# Nanobody variants against a Sutterellaceae receiver domain

The target is a response regulator receiver domain protein from Sutterellaceae.

Target sequence: MPNSEIKVLVRIVDDDSDLRAAIRFLLESEGWEVADYYSAADFLLNDDPEIPGCLILDVRMPEMTGIELQGELKQHLRQIPIVFLSAHGDIEMAVKTLHEGAVDFLTKPVQEDKLVPVISRAVKLDLIKRGLSFDHEEIKERYKELTERETQIVSLLIKGLLNREIGERLGISTRTVEVHRARAFKKLQVHTISELIQSAHAAED

Starting nanobody, numbered sequentially along the chain: QLQLVESGGGLVQAGGSMRLSCAASRNIGNLLMGWHRQAPGKQRELVAKIRGSGLGYADSVKGRFTISRDNTKNTVYLQMNSLKVEDTAVYYCAAVVFSEDRAYWGQGTQVTVSS

Predicted structure:
Amino acid sequence: MPNSEIKVLVRIVDDDSDLRAAIRFLLESEGWEVADYYSAADFLLNDDPEIPGCLILDVRMPEMTGIELQGELKQHLRQIPIVFLSAHGDIEMAVKTLHEGAVDFLTKPVQEDKLVPVISRAVKLDLIKRGLSFDHEEIKERYKELTERETQIVSLLIKGLLNREIGERLGISTRTVEVHRARAFKKLQVHTISELIQSAHAAED
Amino acid sequence: QLQLVESGGGLVQAGGSMRLSCAASRNIGNLLMGWHRQAPGKQRELVAKIRGSGLGYADSVKGRFTISRDNTKNTVYLQMNSLKVEDTAVYYCAAVVFSEDRAYWGQGTQVTVSS
Repeated sequence: MPNSEIKVLVRIVDDDSDLRAAIRFLLESEGWEVADYYSAADFLLNDDPEIPGCLILDVRMPEMTGIELQGELKQHLRQIPIVFLSAHGDIEMAVKTLHEGAVDFLTKPVQEDKLVPVISRAVKLDLIKRGLSFDHEEIKERYKELTERETQIVSLLIKGLLNREIGERLGISTRTVEVHRARAFKKLQVHTISELIQSAHAAED
Repeated sequence: QLQLVESGGGLVQAGGSMRLSCAASRNIGNLLMGWHRQAPGKQRELVAKIRGSGLGYADSVKGRFTISRDNTKNTVYLQMNSLKVEDTAVYYCAAVVFSEDRAYWGQGTQVTVSS
């Protein structure tokens, strides 16, 4: 089950009403909330972009294709994770969609043992991107990449020490502290002390 | 290509029991199948599902409803006990055939629970 405190929505855009119904039944049976749209235009007009989740998107549709919709969303800076559905012979298009930033693609007929995990991953990515969730295991792995010196500096930064105070405590220059701090921040993929503190809390869970 | 025919609905008093049947026109194997219901003015909702040995129920019916399958008869059942007026709805049987990317639905059977 997804986190019940955060509303999440799995979107399906496909002109095939039978396929939409099958995917909806499957995903609802797995506990997802689903919205389906019969065209790219229907989706653009009626979907609420503020609700996190993902988009299951057919490659070939009348009027506006899935690839054209992907481009439209990118142009308007809407970065909802997209999972494409493609006919068996659309492999070149599927590869193109991944190069353009899609999360994954699935071939028709849809294989549920592939669909369900991909949806879970796509939703998690959107929640992380929006700052609504952390990948605790990935964060723990990032902390393992810190050197001993970087770990010492991170622990003191979390306690609120200034770079000068850290250098005095560790017997190194302020400039050396700044270098190690920058390397640690890059490895942890954080940009501020606030993000570092949040990251440290996530790693302890 | 796959036909589903519901039966067993009707009028029942609150607290009563009823069993719905969904006969399939061919072998149902390990298909994802289930029962949905739609009360007047409400959206259709999943009530119970069965896939292989896996079962699932909506919270509103847990402990009262039981889904089961008899593959020798190509039939799925919904045993409904301790019925409440809120259970009044048209009940639909559904099956997903993943090789066809398609869901099949029956025409529904009315269940009416009187107080």

All structures and outcomes here are computed predictions rather than measurements, and real binding may differ.

## The CDR loops around the target's F25 and L26

For this binder, F98Y in CDR3 is predicted to hinder binding severely. The phenylalanine rests against the target's L26 and E112, whereas the tyrosine mutant has no reliable placement. Perhaps the added hydroxyl is buried without a suitable partner.

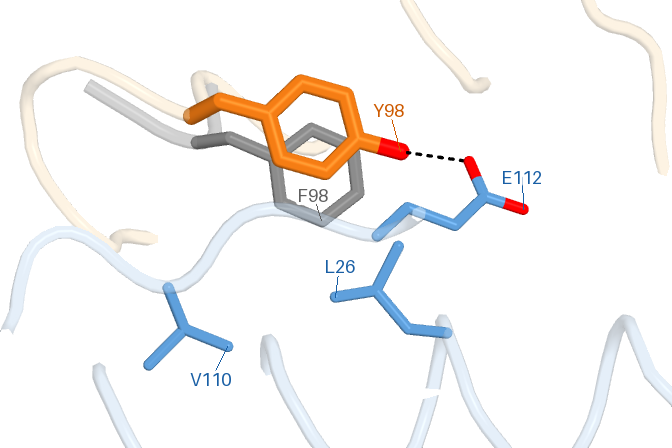
F98Y beside target L26, V110 and E112, with the old side chain gray, the new one orange and target residues blue. Throughout, dashed lines are the polar contacts of just the one model drawn; a bond that most other predictions lack is treated as absent in the text.

Predicted binding improves after L55T in CDR2. Neither side chain holds a steady contact with the target, and the binder's K49 loses its hydrogen bond to the backbone of target S29, so the contacts do not explain the gain. This mutant becomes the template, the design on which further replacements are made.

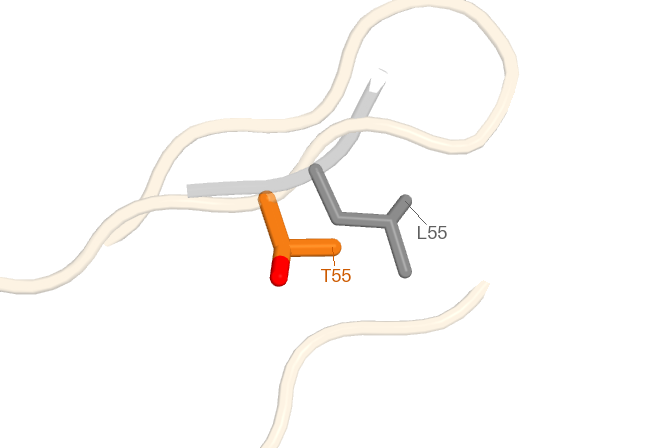
L55T, with no target residue near enough to draw.

Given L32F in CDR1 and S99V in CDR3, expected binding drops sharply. The binder's L32 lies against target F25 and L26, while its S99 only grazes target P109. The mutant cannot be placed with confidence. A ring at 32 might crowd the helix, but the two effects cannot be separated.

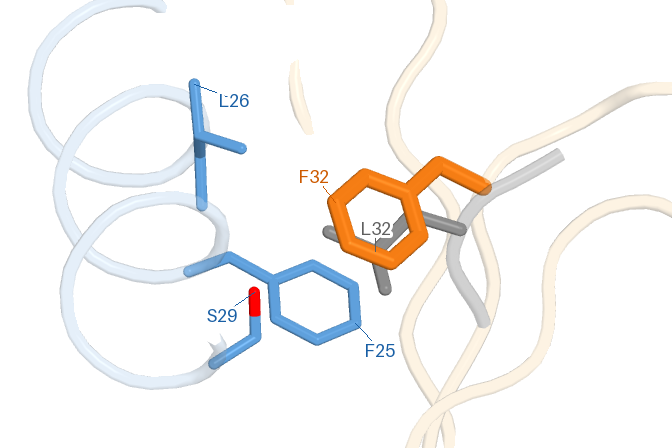
L32F with target F25, L26 and S29.

Consider K49R with S53D, both in CDR2. Relative to the template, modelled affinity is raised. Arginine keeps lysine's packing against target S29 and restores the hydrogen bond to its backbone, although the binder's F98 loses touch with target A22. Position 53 makes no lasting contact before or after. The hydrogen bond may contribute, but the gain belongs to the pair, and both enter the template.

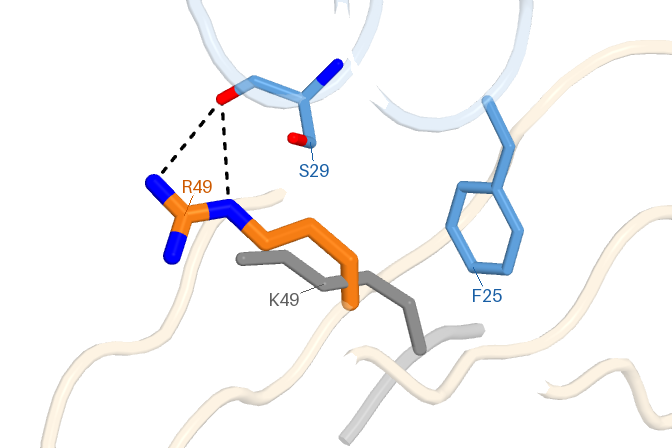
K49R with target F25 and S29.

## CDR3, the target's P109 loop and neighbouring contacts

D101M in CDR3 strongly disfavors predicted binding. Aspartate sits against target L19, P109 and V110 and hydrogen-bonds to the V110 backbone. Methionine keeps that packing and even reaches target I23, but loses the bond. Extra nonpolar contact seems a poor exchange for a well-placed acceptor.

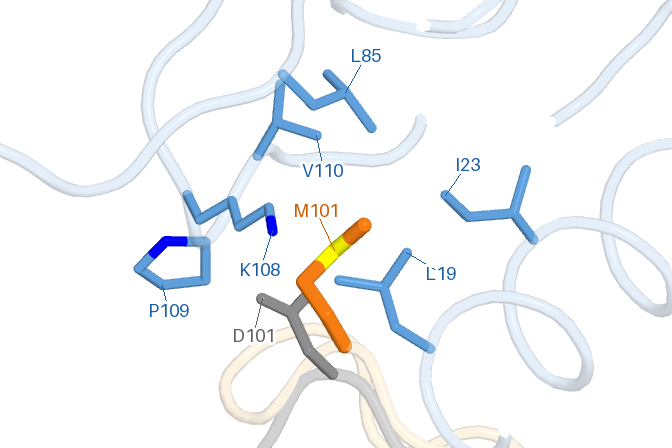
D101M with target L19, I23, L85, K108, P109 and V110.

Together, R51V in CDR2 and F98V are expected to hinder binding greatly. In the template, R51 forms a salt bridge with target E112, and F98 lies against that glutamate and target L26. Valines offer neither the charge nor the reach, which may be why no convincing complex emerges.

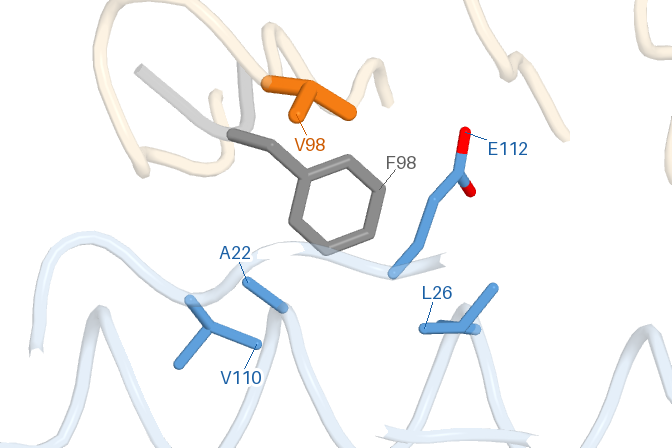
F98V, laid onto the template's pose, with target A22, L26, V110 and E112.

Computed binding deteriorates markedly after F98I with D101V, and the mutant's placement is uncertain. Branched aliphatic side chains replace both the ring beside target L26 and the carboxylate bonded to target V110. Either loss could be responsible.

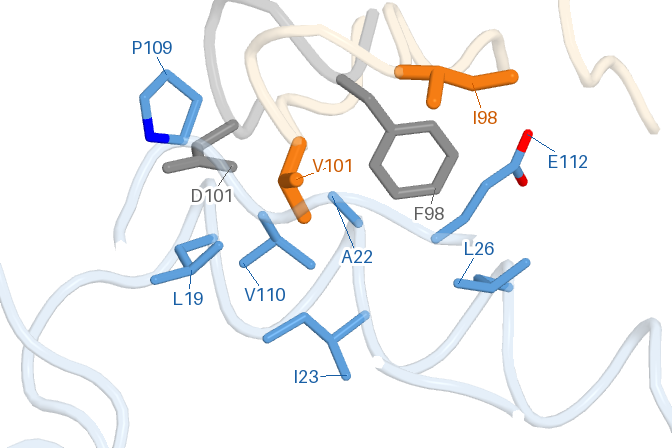
D101V and F98I, laid onto the template's pose, with target L19, A22, I23, L26, P109, V110 and E112.

With R49L and D101I, predicted binding falls steeply. The template's side chains hydrogen-bond to the target backbone at S29 and V110 respectively. Hydrocarbon side chains can make neither bond, a plausible reason that this mutant lacks a dependable pose.

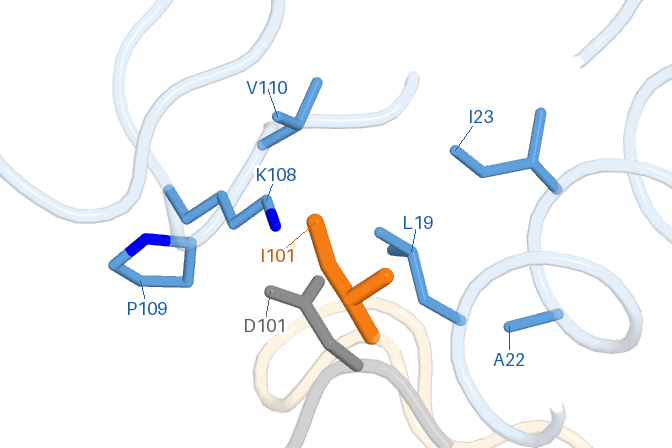
D101I with target L19, A22, I23, K108, P109 and V110.

## Along the target helix from D18 to S29

Take L32I with R102H in CDR3. Modelled affinity is much lower than the template's, with no trustworthy arrangement of the chains. The binder's L32 touches target F25, L26 and S29, and its R102 forms a salt bridge with target D18. Isoleucine branches closer to the backbone, and histidine is shorter than arginine and mostly neutral, so both ends of the helix contact may suffer.

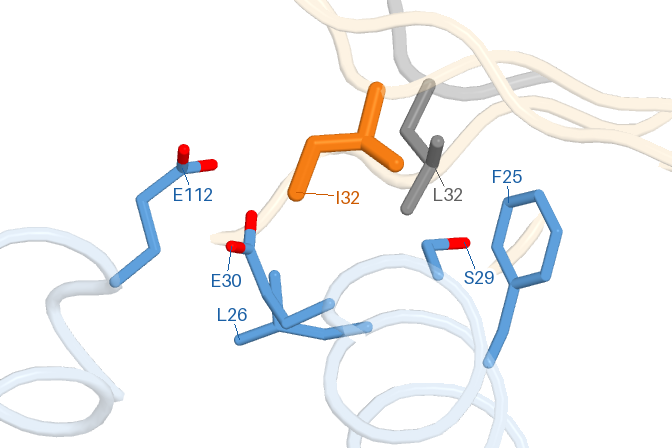
L32I with target F25, L26, S29, E30 and E112.

A94Y, at the base of CDR3, heavily disfavors computed binding. The alanine methyl meets target F25, while the tyrosine mutant has no well-defined pose. There is probably too little room for a second ring.

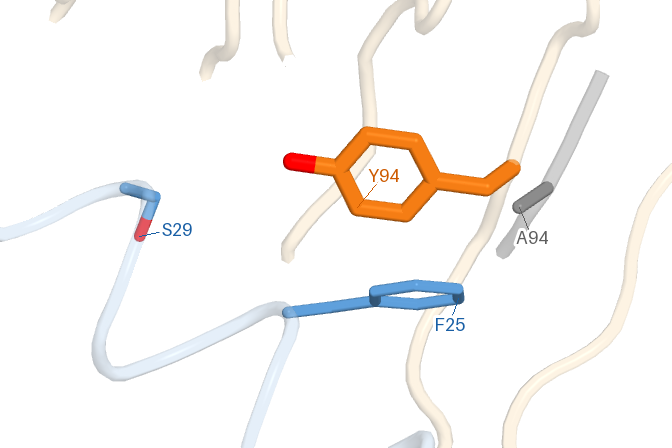
A94Y with target F25 and S29.

## Polar contacts of CDR3 and CDR2

F98K with D101H is predicted to hinder binding badly, and the complex is poorly determined. Lysine might seem a natural partner for target E112, but it gives up the aromatic face against target L26. Histidine, meanwhile, may not reproduce aspartate's bond to target V110.

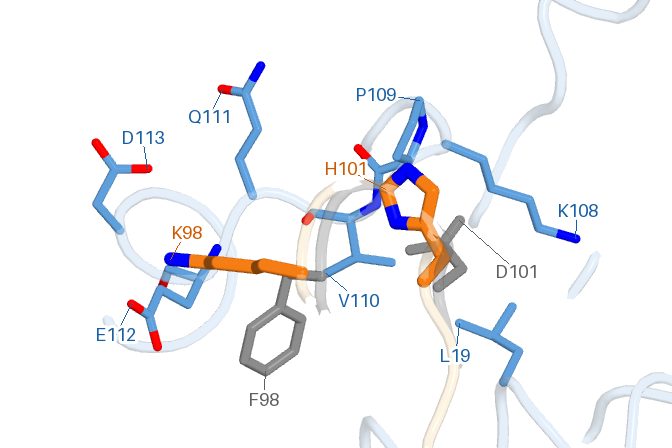
D101H and F98K, laid onto the template's pose, with target L19 and K108 through D113.

Expected binding deteriorates greatly after R49H with D101P. Both original side chains bond to the target backbone, at S29 and V110, and the mutant's contacts cannot be read reliably. Proline has no side-chain acceptor and could bend CDR3, though this pair does not isolate its effect.

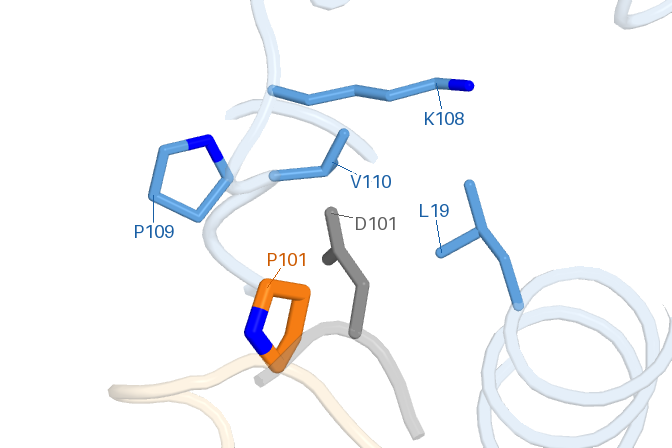
D101P with target L19, K108, P109 and V110.

Given D101E, modelled binding drops, though less than with methionine. Glutamate lies against target K108 and P109, loses the V110 hydrogen bond and brings its charge near target D16. Elsewhere, binder F98 gains target A22 and I23, while binder A103 loses target A21. Keeping the charge is apparently not enough, since an extra methylene seems to carry it from a favorable site toward a repulsive one.

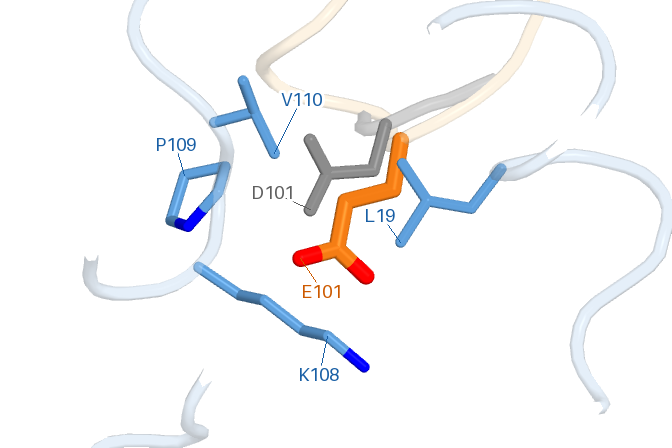
D101E with target L19, K108, P109 and V110.

Consider R49K with R51I. Predicted affinity is far lower, and no clear binding mode remains. Lysine at 49 sat against target S29 in earlier templates, so suspicion falls on the lost salt bridge from binder R51 to target E112, although R51I is not tested alone.

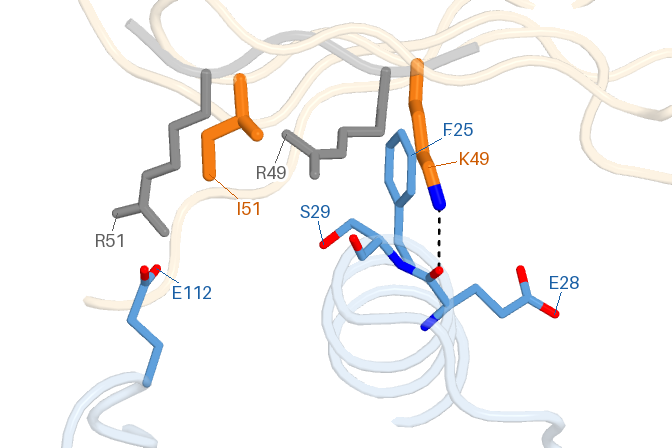
R49K and R51I with target F25, E28, S29 and E112.

## From the target's F25 across to E112

G34Y in CDR1 strongly disfavors modelled binding. The glycine only brushes target F25, and the mutant has no credible placement. The absence of a side chain here may be what leaves room for the target's ring.

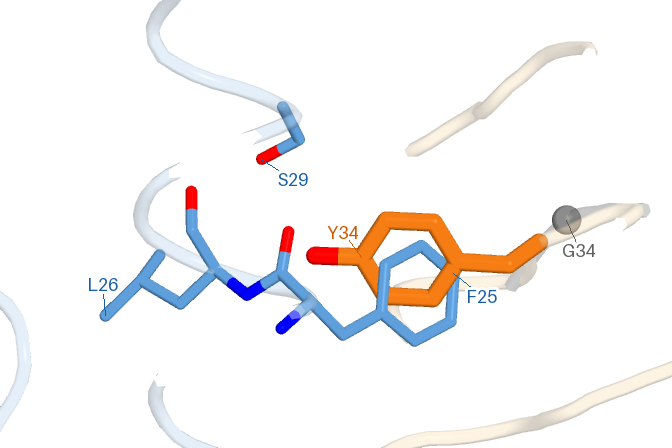
G34Y, laid onto the template's pose, with target F25, L26 and S29.

L32I with R102E is expected to hinder binding severely, leaving the pose unresolved. Glutamate would put a negative charge beside target D18, where arginine makes a salt bridge. However, both mutants at 102 also carry L32I, so disturbed packing against target F25 and L26 could explain either result.

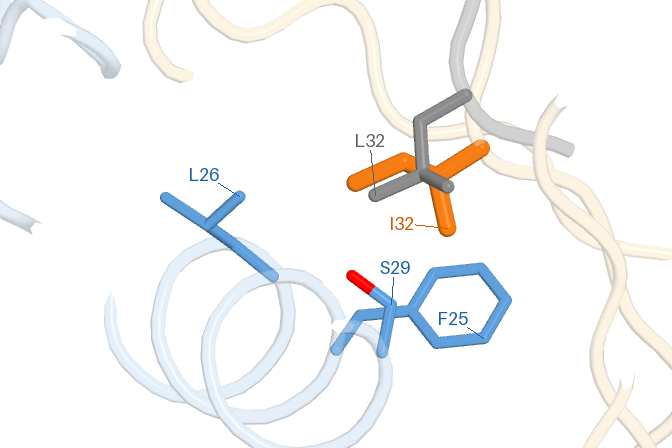
L32I with target F25, L26 and S29.

Computed binding deteriorates sharply after R51F, and the chains have no assured fit. Phenylalanine is large but cannot form arginine's salt bridge with target E112. As a single replacement, it gives the clearest suggestion that this charge pair matters.

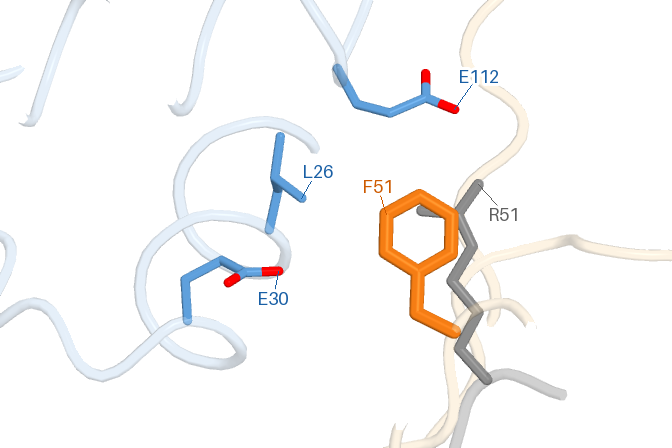
R51F with target L26, E30 and E112.

Given R49H and F98W, predicted binding rises substantially. Histidine preserves the packing and backbone hydrogen bond at target S29. Tryptophan keeps phenylalanine's contacts with target L26 and E112, adds A22, I23 and V110, and hydrogen-bonds to E112. Meanwhile, binder L32, D101 and A103 lose their packing against target S29, V110 and A21 respectively. The indole probably suits this site by covering more nonpolar surface while offering its NH to the glutamate, a geometry tyrosine may not match. Neither replacement is tested alone, and both are kept.

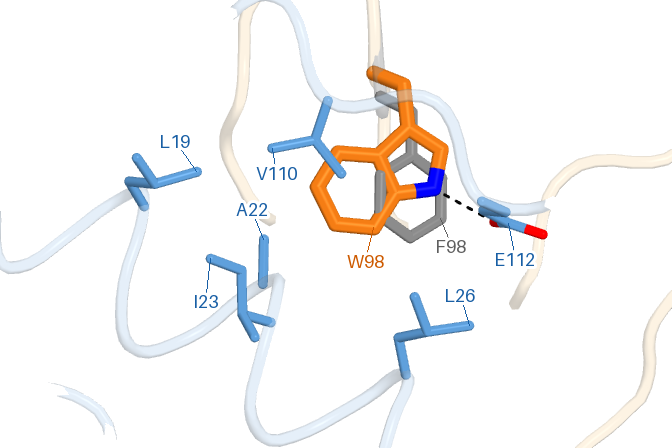
F98W with target L19, A22, I23, L26, V110 and E112.

## The whole interface

This last mutant is the best design of the series. It differs from the start by K49H, S53D, L55T and F98W, and is predicted to bind far better, through a confidently modelled interface.

Final sequence: QLQLVESGGGLVQAGGSMRLSCAASRNIGNLLMGWHRQAPGKQRELVAHIRGDGTGYADSVKGRFTISRDNTKNTVYLQMNSLKVEDTAVYYCAAVVWSEDRAYWGQGTQVTVSS

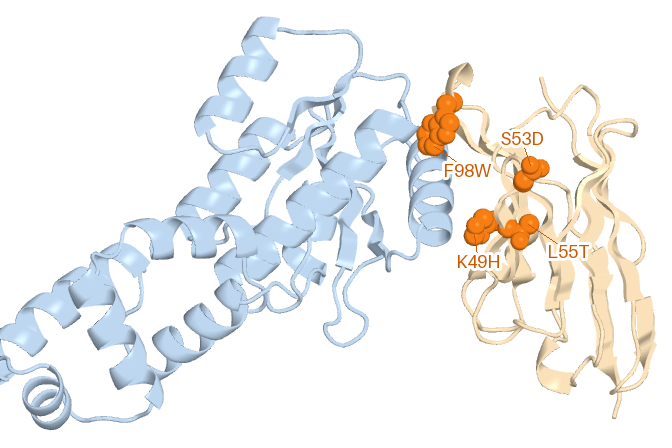
The final complex, with the target pale blue, the binder pale orange and side chains that differ from the start as orange spheres.

The predictions favor a binder that cradles target F25 with L32, H36, L46, A94 and V96, and that keeps its positions 34 and 94 small. At binder position 98, the best design has tryptophan spanning target A22, I23, L26, V110 and E112. It comes with histidine at 49, where lysine and arginine can also bond to the backbone of target S29. Binder D53 and T55 are retained without an evident contact role.

Around this core, the predictions favor aspartate at binder position 101 for the backbone of target V110, and arginine at 51 for target E112. Binder R102 stays against target D18, though without a salt bridge in the final model. They disfavor tyrosine at binder positions 34, 94 and 98, a hydrophobic residue at 51, and every alternative tried at 101, even glutamate.